Engineer: The target is the HutD protein from Phyllobacterium, with this sequence: MKILRASDHRRMPWKNGGGVTTEIAVAPPGASVGNFDWRISMATVAADGPFSRFEGIDRTLTVLSGEGLDLTVESETPVRLTPAGKPHPFPGDMAASAKLIAGPVTDFNVMTRRGRWTHSVDNLTIDGTQVLPVVGNVCIIFCRSGQITIDKLSVLYAHDAALIEGSAGAPEIAVSGSGEAIIVHLSQTLSAE

The starting binder is a nanobody, numbered sequentially along its chain: EVQLVESGGGLVQPGGSLTLSCAASGSISSFNYMAWYRQAPGKKRELVAGIGRSGSISYMDSVKGRFTISRDNAKNSVYLQMNSLRAEDTAVYYCAAEPDDDGEMARLYWGQGTLVTVSS

Predicted starting complex, target first:
Amino acid sequence: MKILRASDHRRMPWKNGGGVTTEIAVAPPGASVGNFDWRISMATVAADGPFSRFEGIDRTLTVLSGEGLDLTVESETPVRLTPAGKPHPFPGDMAASAKLIAGPVTDFNVMTRRGRWTHSVDNLTIDGTQVLPVVGNVCIIFCRSGQITIDKLSVLYAHDAALIEGSAGAPEIAVSGSGEAIIVHLSQTLSAE
Amino acid sequence: EVQLVESGGGLVQPGGSLTLSCAASGSISSFNYMAWYRQAPGKKRELVAGIGRSGSISYMDSVKGRFTISRDNAKNSVYLQMNSLRAEDTAVYYCAAEPDDDGEMARLYWGQGTLVTVSS
Repeated sequence: MKILRASDHRRMPWKNGGGVTTEIAVAPPGASVGNFDWRISMATVAADGPFSRFEGIDRTLTVLSGEGLDLTVESETPVRLTPAGKPHPFPGDMAASAKLIAGPVTDFNVMTRRGRWTHSVDNLTIDGTQVLPVVGNVCIIFCRSGQITIDKLSVLYAHDAALIEGSAGAPEIAVSGSGEAIIVHLSQTLSAE
Repeated sequence: EVQLVESGGGLVQPGGSLTLSCAASGSISSFNYMAWYRQAPGKKRELVAGIGRSGSISYMDSVKGRFTISRDNAKNSVYLQMNSLRAEDTAVYYCAAEPDDDGEMARLYWGQGTLVTVSS
């Protein structure tokens, strides 16, 4: 299990000068934005406009804070995304735009290379002790708020994460505390070579 | 910085043709997406045609079959061939370009616009 502290996340200013991405984790380690297999990140949407396109990427966007945004993918009916809502999947290489409801939004992104990796993203409320399955090749537990203790050893605070590999021989993990989390499962489409 | 310069607008009769050109210059030399928008008096700016780096193309319904978008990546230029022009095509046409962005949000740069007038 690897603990990813908020203070250690990689800050990546955008080429266009419009903001900064906070990269929580990426595979392979050190992979570029154009070449990753999967990527976990946060960013702020501070203005209406188009999302960047990521060729061959499946993407799930979760709103962490703010009043929300309306997401339009291609010519489809807009979908309202808010902090109370579910993680929202869409193809990362389709045209997509945001219209802010009221002020800036901070989002959480899970991206996987289509054809090589898949993912699932779920919200989880933690109040007391519960046991979570480790599904797929990689499991990431991201603390949105509060305090979450992993296996009675490590405490996650806001924007900290734990990365658990399925090959580590621990099919389950114990979580405890009082907080809100996002659980990410990453699975390789082909067996590990 | 990016500067987009449109050319090729003017007055044309219905059924006529025009070619719009837009060249990008400045410190950014690579663009993921280039497009033409138009704005008629009293109307909102609307997407006319767009073209991606890999050659993906989209058109608004009313121009399909009449307009052709193309790009020259070496010259950082985008073109709009407009045939069978109609009075409703009268508008200011704007070039737009999206650099190769690595962030959450793309930045769309705009030209100054070129006027196309189709008069009977």

Where does it sit?

Analyst: Its CDR3 loop lies between the target loops carrying Trp14 to Asn16 and Gly49 to Arg53, reaching strand residues such as Arg59 and Asn109. However plausible, all the structures and binding effects here are computed, not measured.

Engineer: What does N32R+R107Q do?

Analyst: Predicted binding is about the same. Binder Arg32 gains a hydrogen bond to the backbone of target Arg53, while Gln107 stays against target Asn16 but loses arginine's bond to its backbone. Gains and losses may cancel. The starting sequence remains the working design.

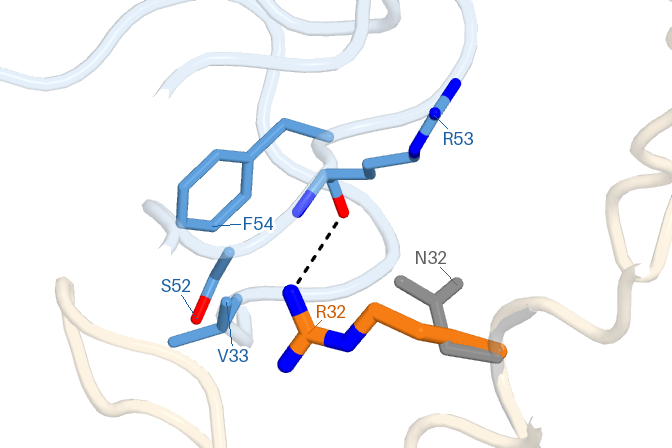
N32R near target Ser52, Arg53 and Phe54, the old binder overlaid on the new pose, with the old side chain gray, the new orange and target residues blue. Throughout, dashed lines are the polar contacts of just the one model drawn; the discussion ignores those that don't recur across predictions.

Engineer: And G103F?

Analyst: It is predicted to be damaging. The backbone of binder Gly103 hydrogen-bonds to target Ser52, and with phenylalanine no reliable binding arrangement emerges. The ring is probably too bulky for this spot.

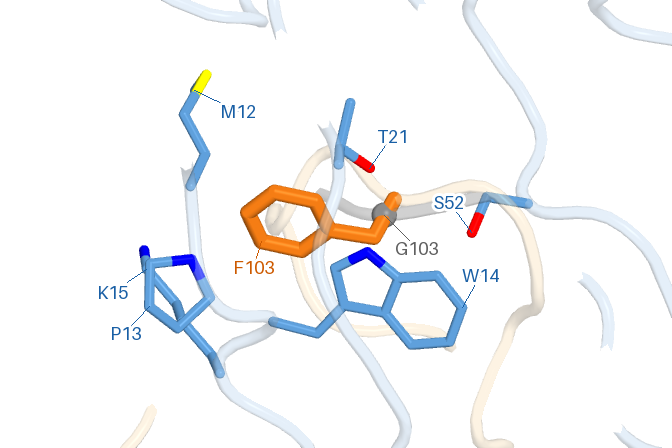
G103F beside target Trp14, Lys15, Thr21 and Ser52.

Engineer: What about E104G?

Analyst: Predicted binding is far weaker. Binder Glu104 rests against target Trp14, Ala43 and Phe51, makes a salt bridge with Arg59, hydrogen-bonds to Asn109 and pairs backbones with Ser52. Glycine has no side chain to offer, which may be why the complex becomes uncertain.

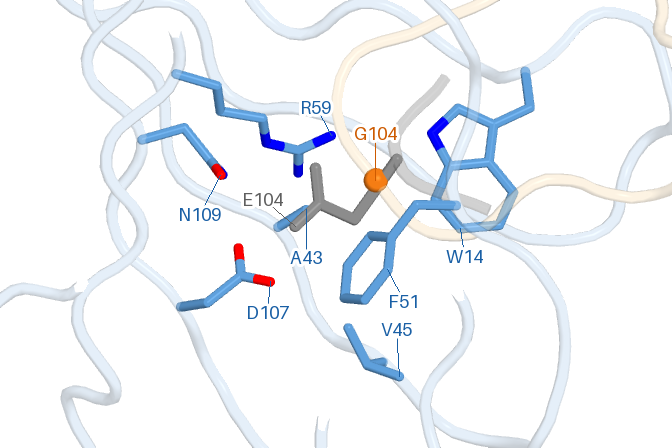
E104G among target Trp14, Phe51, Arg59 and Asn109.

Engineer: How does Y33P+E104M fare?

Analyst: It is computed to be strongly unfavorable, with no dependable pose. Methionine cannot form the salt bridge to target Arg59, and proline replaces the binder ring that lay against target Arg53. Either mutation could contribute.

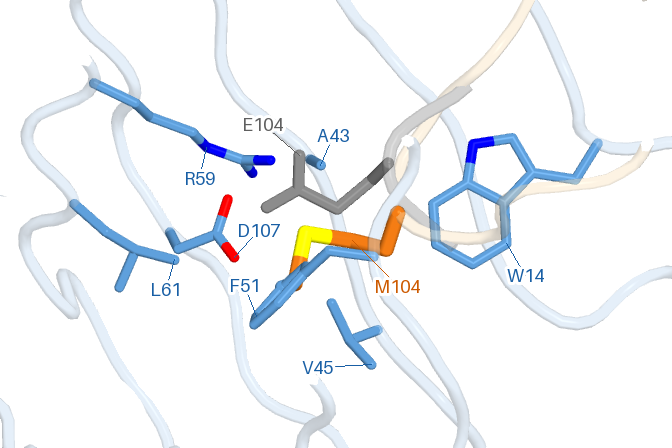
E104M among target Trp14, Phe51, Arg59 and Leu61.

Engineer: What happens with I57T, in CDR2?

Analyst: It is predicted to be tolerated, without a gain. Neither side chain keeps steady contact with the target. Binder Ser54 picks up a hydrogen bond to target Glu55, but the working design stays unchanged.

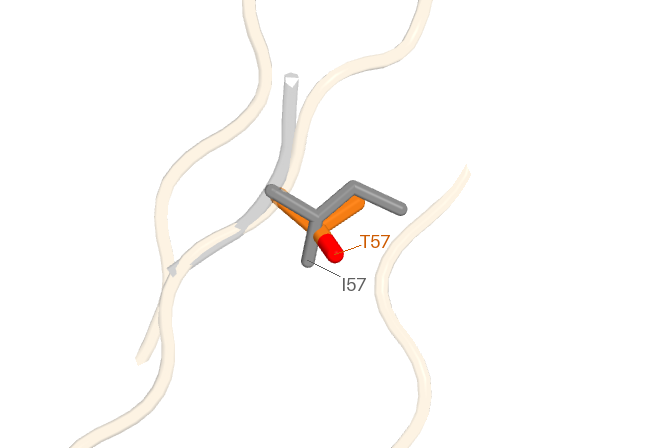
I57T, the old binder overlaid on the new pose, with no target residue close enough to draw.

Engineer: And E104V?

Analyst: This variant is predicted to be severely damaging, and its placement is unreliable. Short, branched and nonpolar, valine cannot reproduce glutamate's bonds to target Arg59 and Asn109. Those appear to outweigh any repulsion glutamate feels from nearby target Asp107.

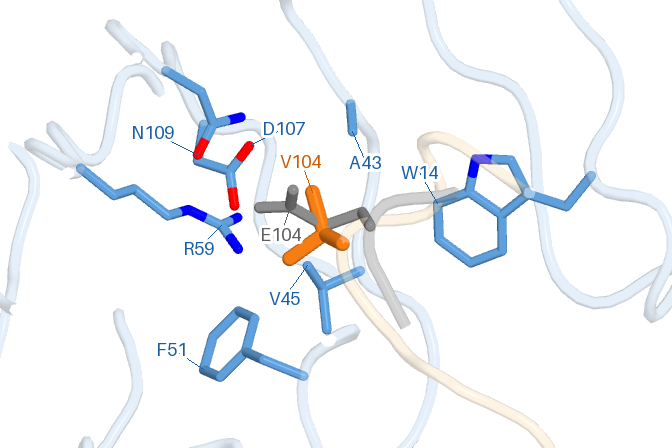
E104V near target Arg59, Asp107 and Asn109.

Engineer: What about E104K+A106D?

Analyst: Predicted binding is much weaker, and no trustworthy pose forms. In the original arrangement, lysine would face the like charge of target Arg59, and aspartate would put a charge where binder Ala106 touches target Pro50. Both are plausible costs, but they cannot be separated here.

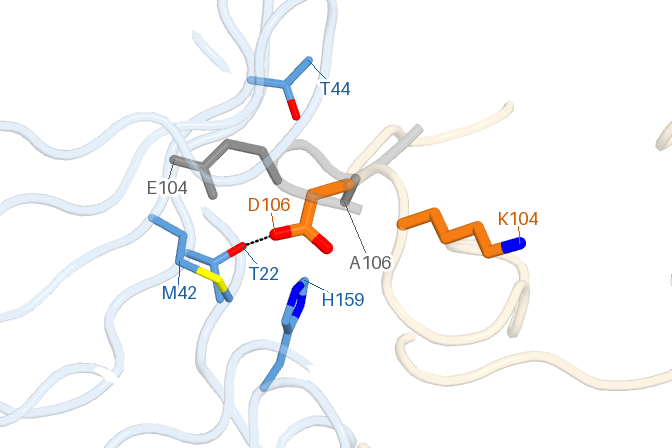
E104K+A106D, the old binder overlaid on the new pose, with target Thr22, Met42, Thr44 and His159.

Engineer: And A106Y alone?

Analyst: It is computed to be highly unfavorable. Binder Ala106 lies close to the target, its backbone hydrogen-bonded to Pro50 and Ser52. Tyrosine leaves the complex unresolved, perhaps because a large ring hinders that close approach.

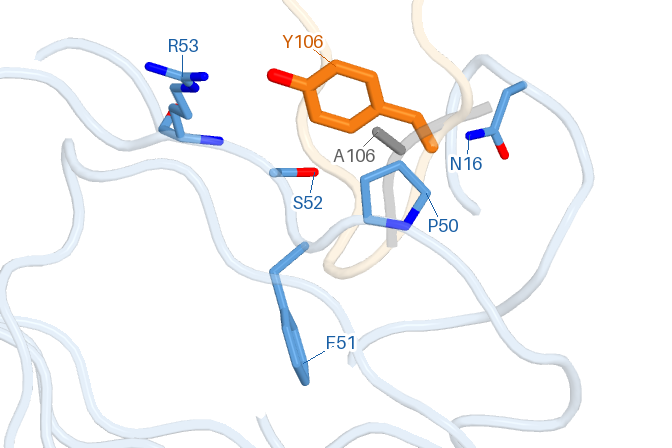
A106Y beside target Asn16 and Pro50 to Arg53.

Engineer: What does Y33T do, in CDR1?

Analyst: Predicted binding is essentially unchanged, so the mutation is not kept. Binder Tyr33 leans on target Arg53, whereas threonine only grazes it. The ring's contact seems dispensable.

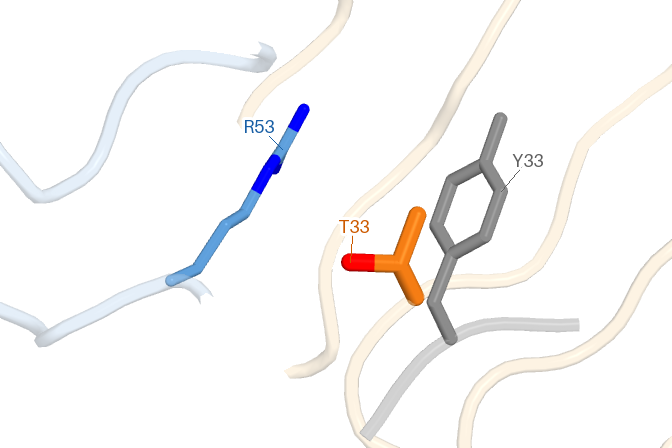
Y33T beside target Arg53.

Engineer: How about Y33S+G103S?

Analyst: The pair is predicted to be advantageous and becomes the working design. Binder Ser103 keeps glycine's backbone bond to target Ser52, adds side-chain hydrogen bonds to Asn16 and Ser52, and touches Trp14. Binder Ser33 hardly reaches target Arg53, but binder Ser58 now bonds to that arginine, and binder Asp61 to target Ser75. A small hydroxyl side chain plausibly suits the polar surroundings of position 103, though neither mutation is isolated.

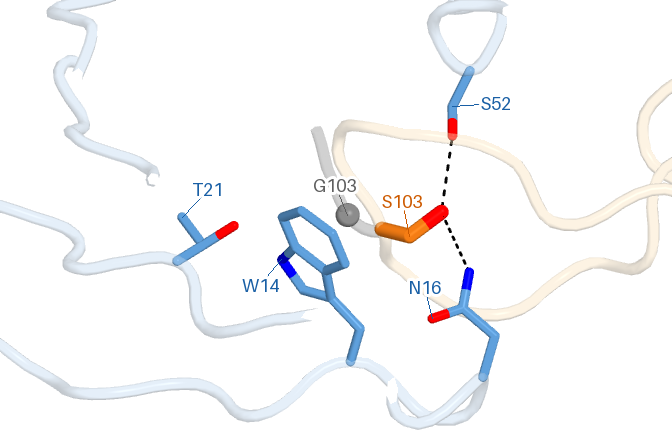
G103S among target Trp14, Asn16, Thr21 and Ser52.

Engineer: On that background, what does D100F do?

Analyst: Predicted binding is much stronger, and the mutation is carried forward. Both aspartate and phenylalanine only brush target Lys15, so direct contacts don't explain the gain. Elsewhere, binder Asn32 and Ser54 gain hydrogen bonds to target Arg53 and Glu55 respectively, while binder Ser58 loses one to target Glu74. The effect may be indirect.

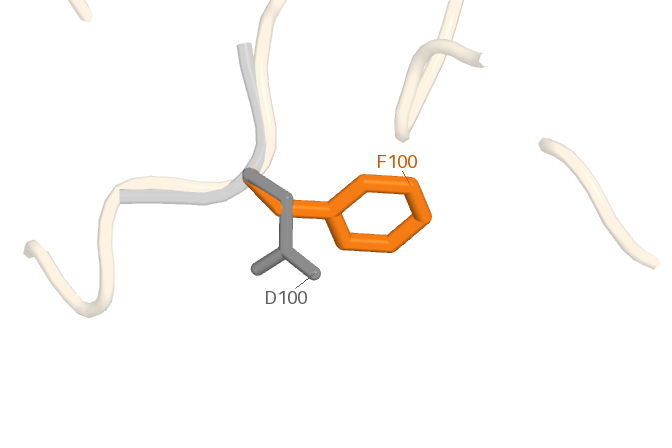
D100F, with no target residue close enough to draw.

Engineer: And D102F?

Analyst: That is predicted to be very damaging. Binder Asp102 forms a salt bridge with target Lys15. Phenylalanine still touches target Lys15 and Val33 and adds Met12, but the charge pairing goes, as does binder Asp101's backbone bond to that lysine. Extra nonpolar contact is apparently poor compensation.

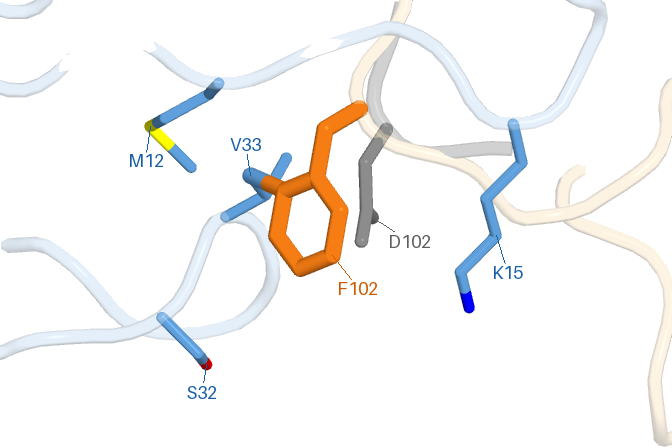
D102F near target Met12, Lys15 and Val33.

Engineer: What about I51Y?

Analyst: It is computed to be strongly unfavorable. Either residue scarcely meets target Arg53, yet neighboring hydrogen bonds disappear: binder Ser54 to target Glu55, and binder Ser56 to target Arg53 and Asp93. The larger side chain may displace CDR2.

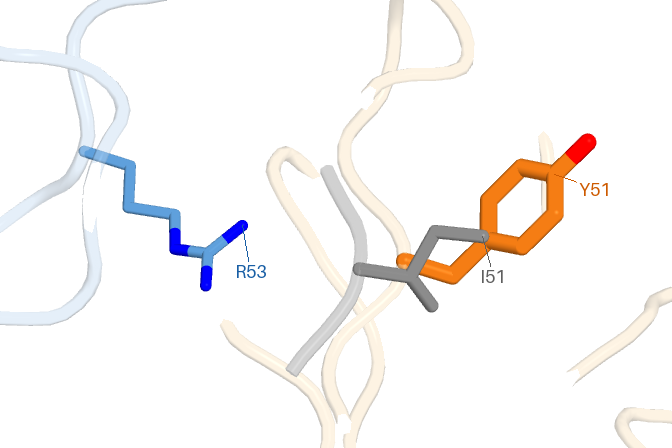
I51Y near target Arg53.

Engineer: How does S54M fare?

Analyst: It is computed to be favorable and joins the working design. Binder Met54 still lies against target Glu55, without serine's backbone hydrogen bond. Target Glu74 regains its bond to binder Ser58 and loses one to binder Tyr59. These exchanges don't clearly account for the improvement.

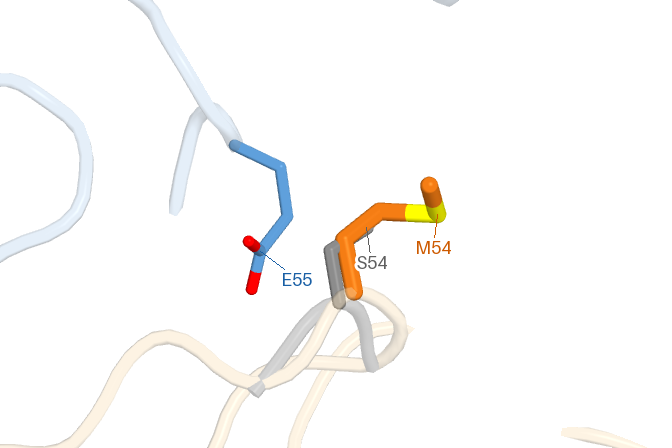
S54M beside target Glu55.

Engineer: And S56Y?

Analyst: Predicted binding is far weaker. Binder Ser56 hydrogen-bonds to target Arg53, Glu55 and the backbone of Asp93. Tyrosine lies across target Glu55, Gly56 and Asp93, bonding only through its backbone to Glu55, and binder Lys64 loses its salt bridge to target Glu74. Tyrosine's hydroxyl probably sits too far out to replace serine's.

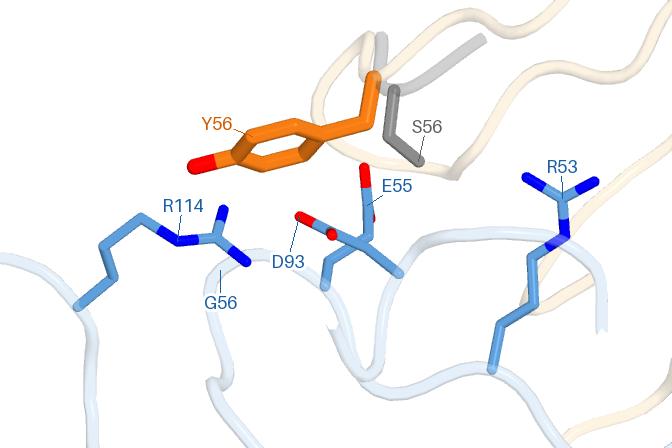
S56Y among target Arg53, Glu55, Gly56 and Asp93.

Engineer: What does G52W+A106M do?

Analyst: Together they are predicted to be severely damaging. Binder Trp52 presses against target Arg53, Glu55 and Asp93, where glycine made little contact. Binder Met106 keeps alanine's backbone bonds and adds packing along target Pro50 to Arg53. However, the hydrogen bonds from binder Arg53 to target Glu55 and from binder Ser56 to target Arg53 are lost. Bulk may disturb the polar network despite the added contact, but neither mutation can be singled out.

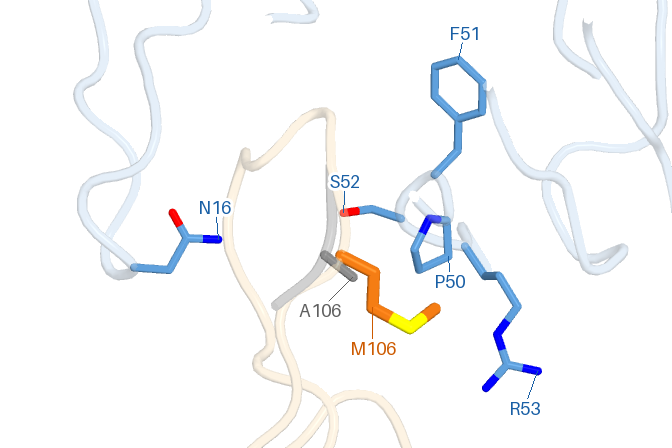
A106M beside target Asn16 and Pro50 to Arg53.

Engineer: What about E104V on the current working design?

Analyst: Predicted binding is again much weaker. Binder Val104 retains the backbone pairing with target Ser52, but loses the salt bridge to Arg59, the bond to Asn109 and the packing against Trp14, Ala43 and Phe51. That suggests the glutamate side chain itself is what matters.

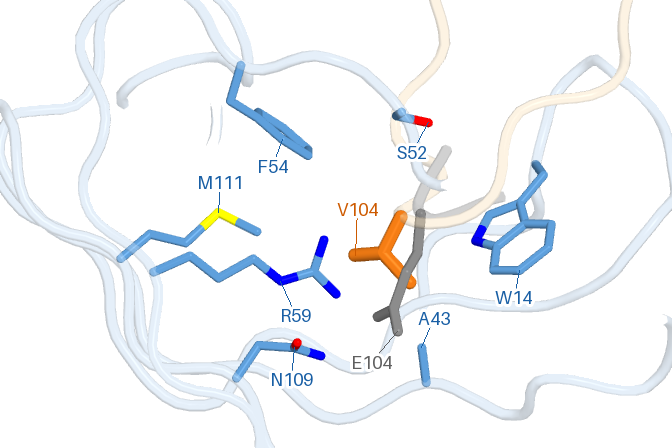
E104V among target Trp14, Ser52, Arg59 and Asn109.

Engineer: Which design is best overall?

Analyst: The one carrying Y33S+S54M+D100F+G103S. Its predicted binding is far stronger than the starting nanobody's, and its interface is modelled with confidence. Its sequence is: EVQLVESGGGLVQPGGSLTLSCAASGSISSFNSMAWYRQAPGKKRELVAGIGRMGSISYMDSVKGRFTISRDNAKNSVYLQMNSLRAEDTAVYYCAAEPFDDSEMARLYWGQGTLVTVSS

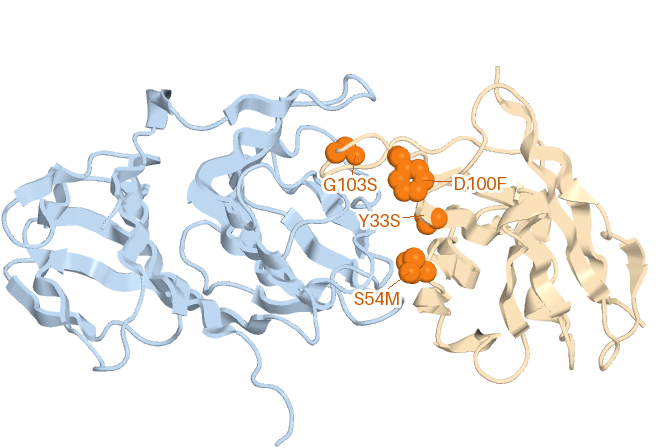
The whole final complex, target pale blue and binder pale orange, with the side chains of Y33S+S54M+D100F+G103S as orange spheres.

Engineer: So what does this target want from a binder?

Analyst: The predictions favor a CDR3 anchored by Glu104, facing target Arg59 and Asn109, with an acidic binder residue at 102 for target Lys15. They favor small residues at binder positions 103 and 106, serine and alanine here, where the backbone bonds to the target's Pro50 to Ser52 stretch. Binder Met105 nestles against target Trp14, Val45 and Phe51, though no variant tests it.

In CDR2, they favor a short polar side chain at 56, bonding to target Arg53, Glu55 and Asp93. Binder Phe100 and Met54 are favored for less evident reasons, while binder positions 33 and 57 accept threonine. The predictions argue against replacing Glu104, placing aromatic rings at binder positions 51, 56, 102, 103 or 106, and trading salt bridges or hydrogen-bond networks for more packing.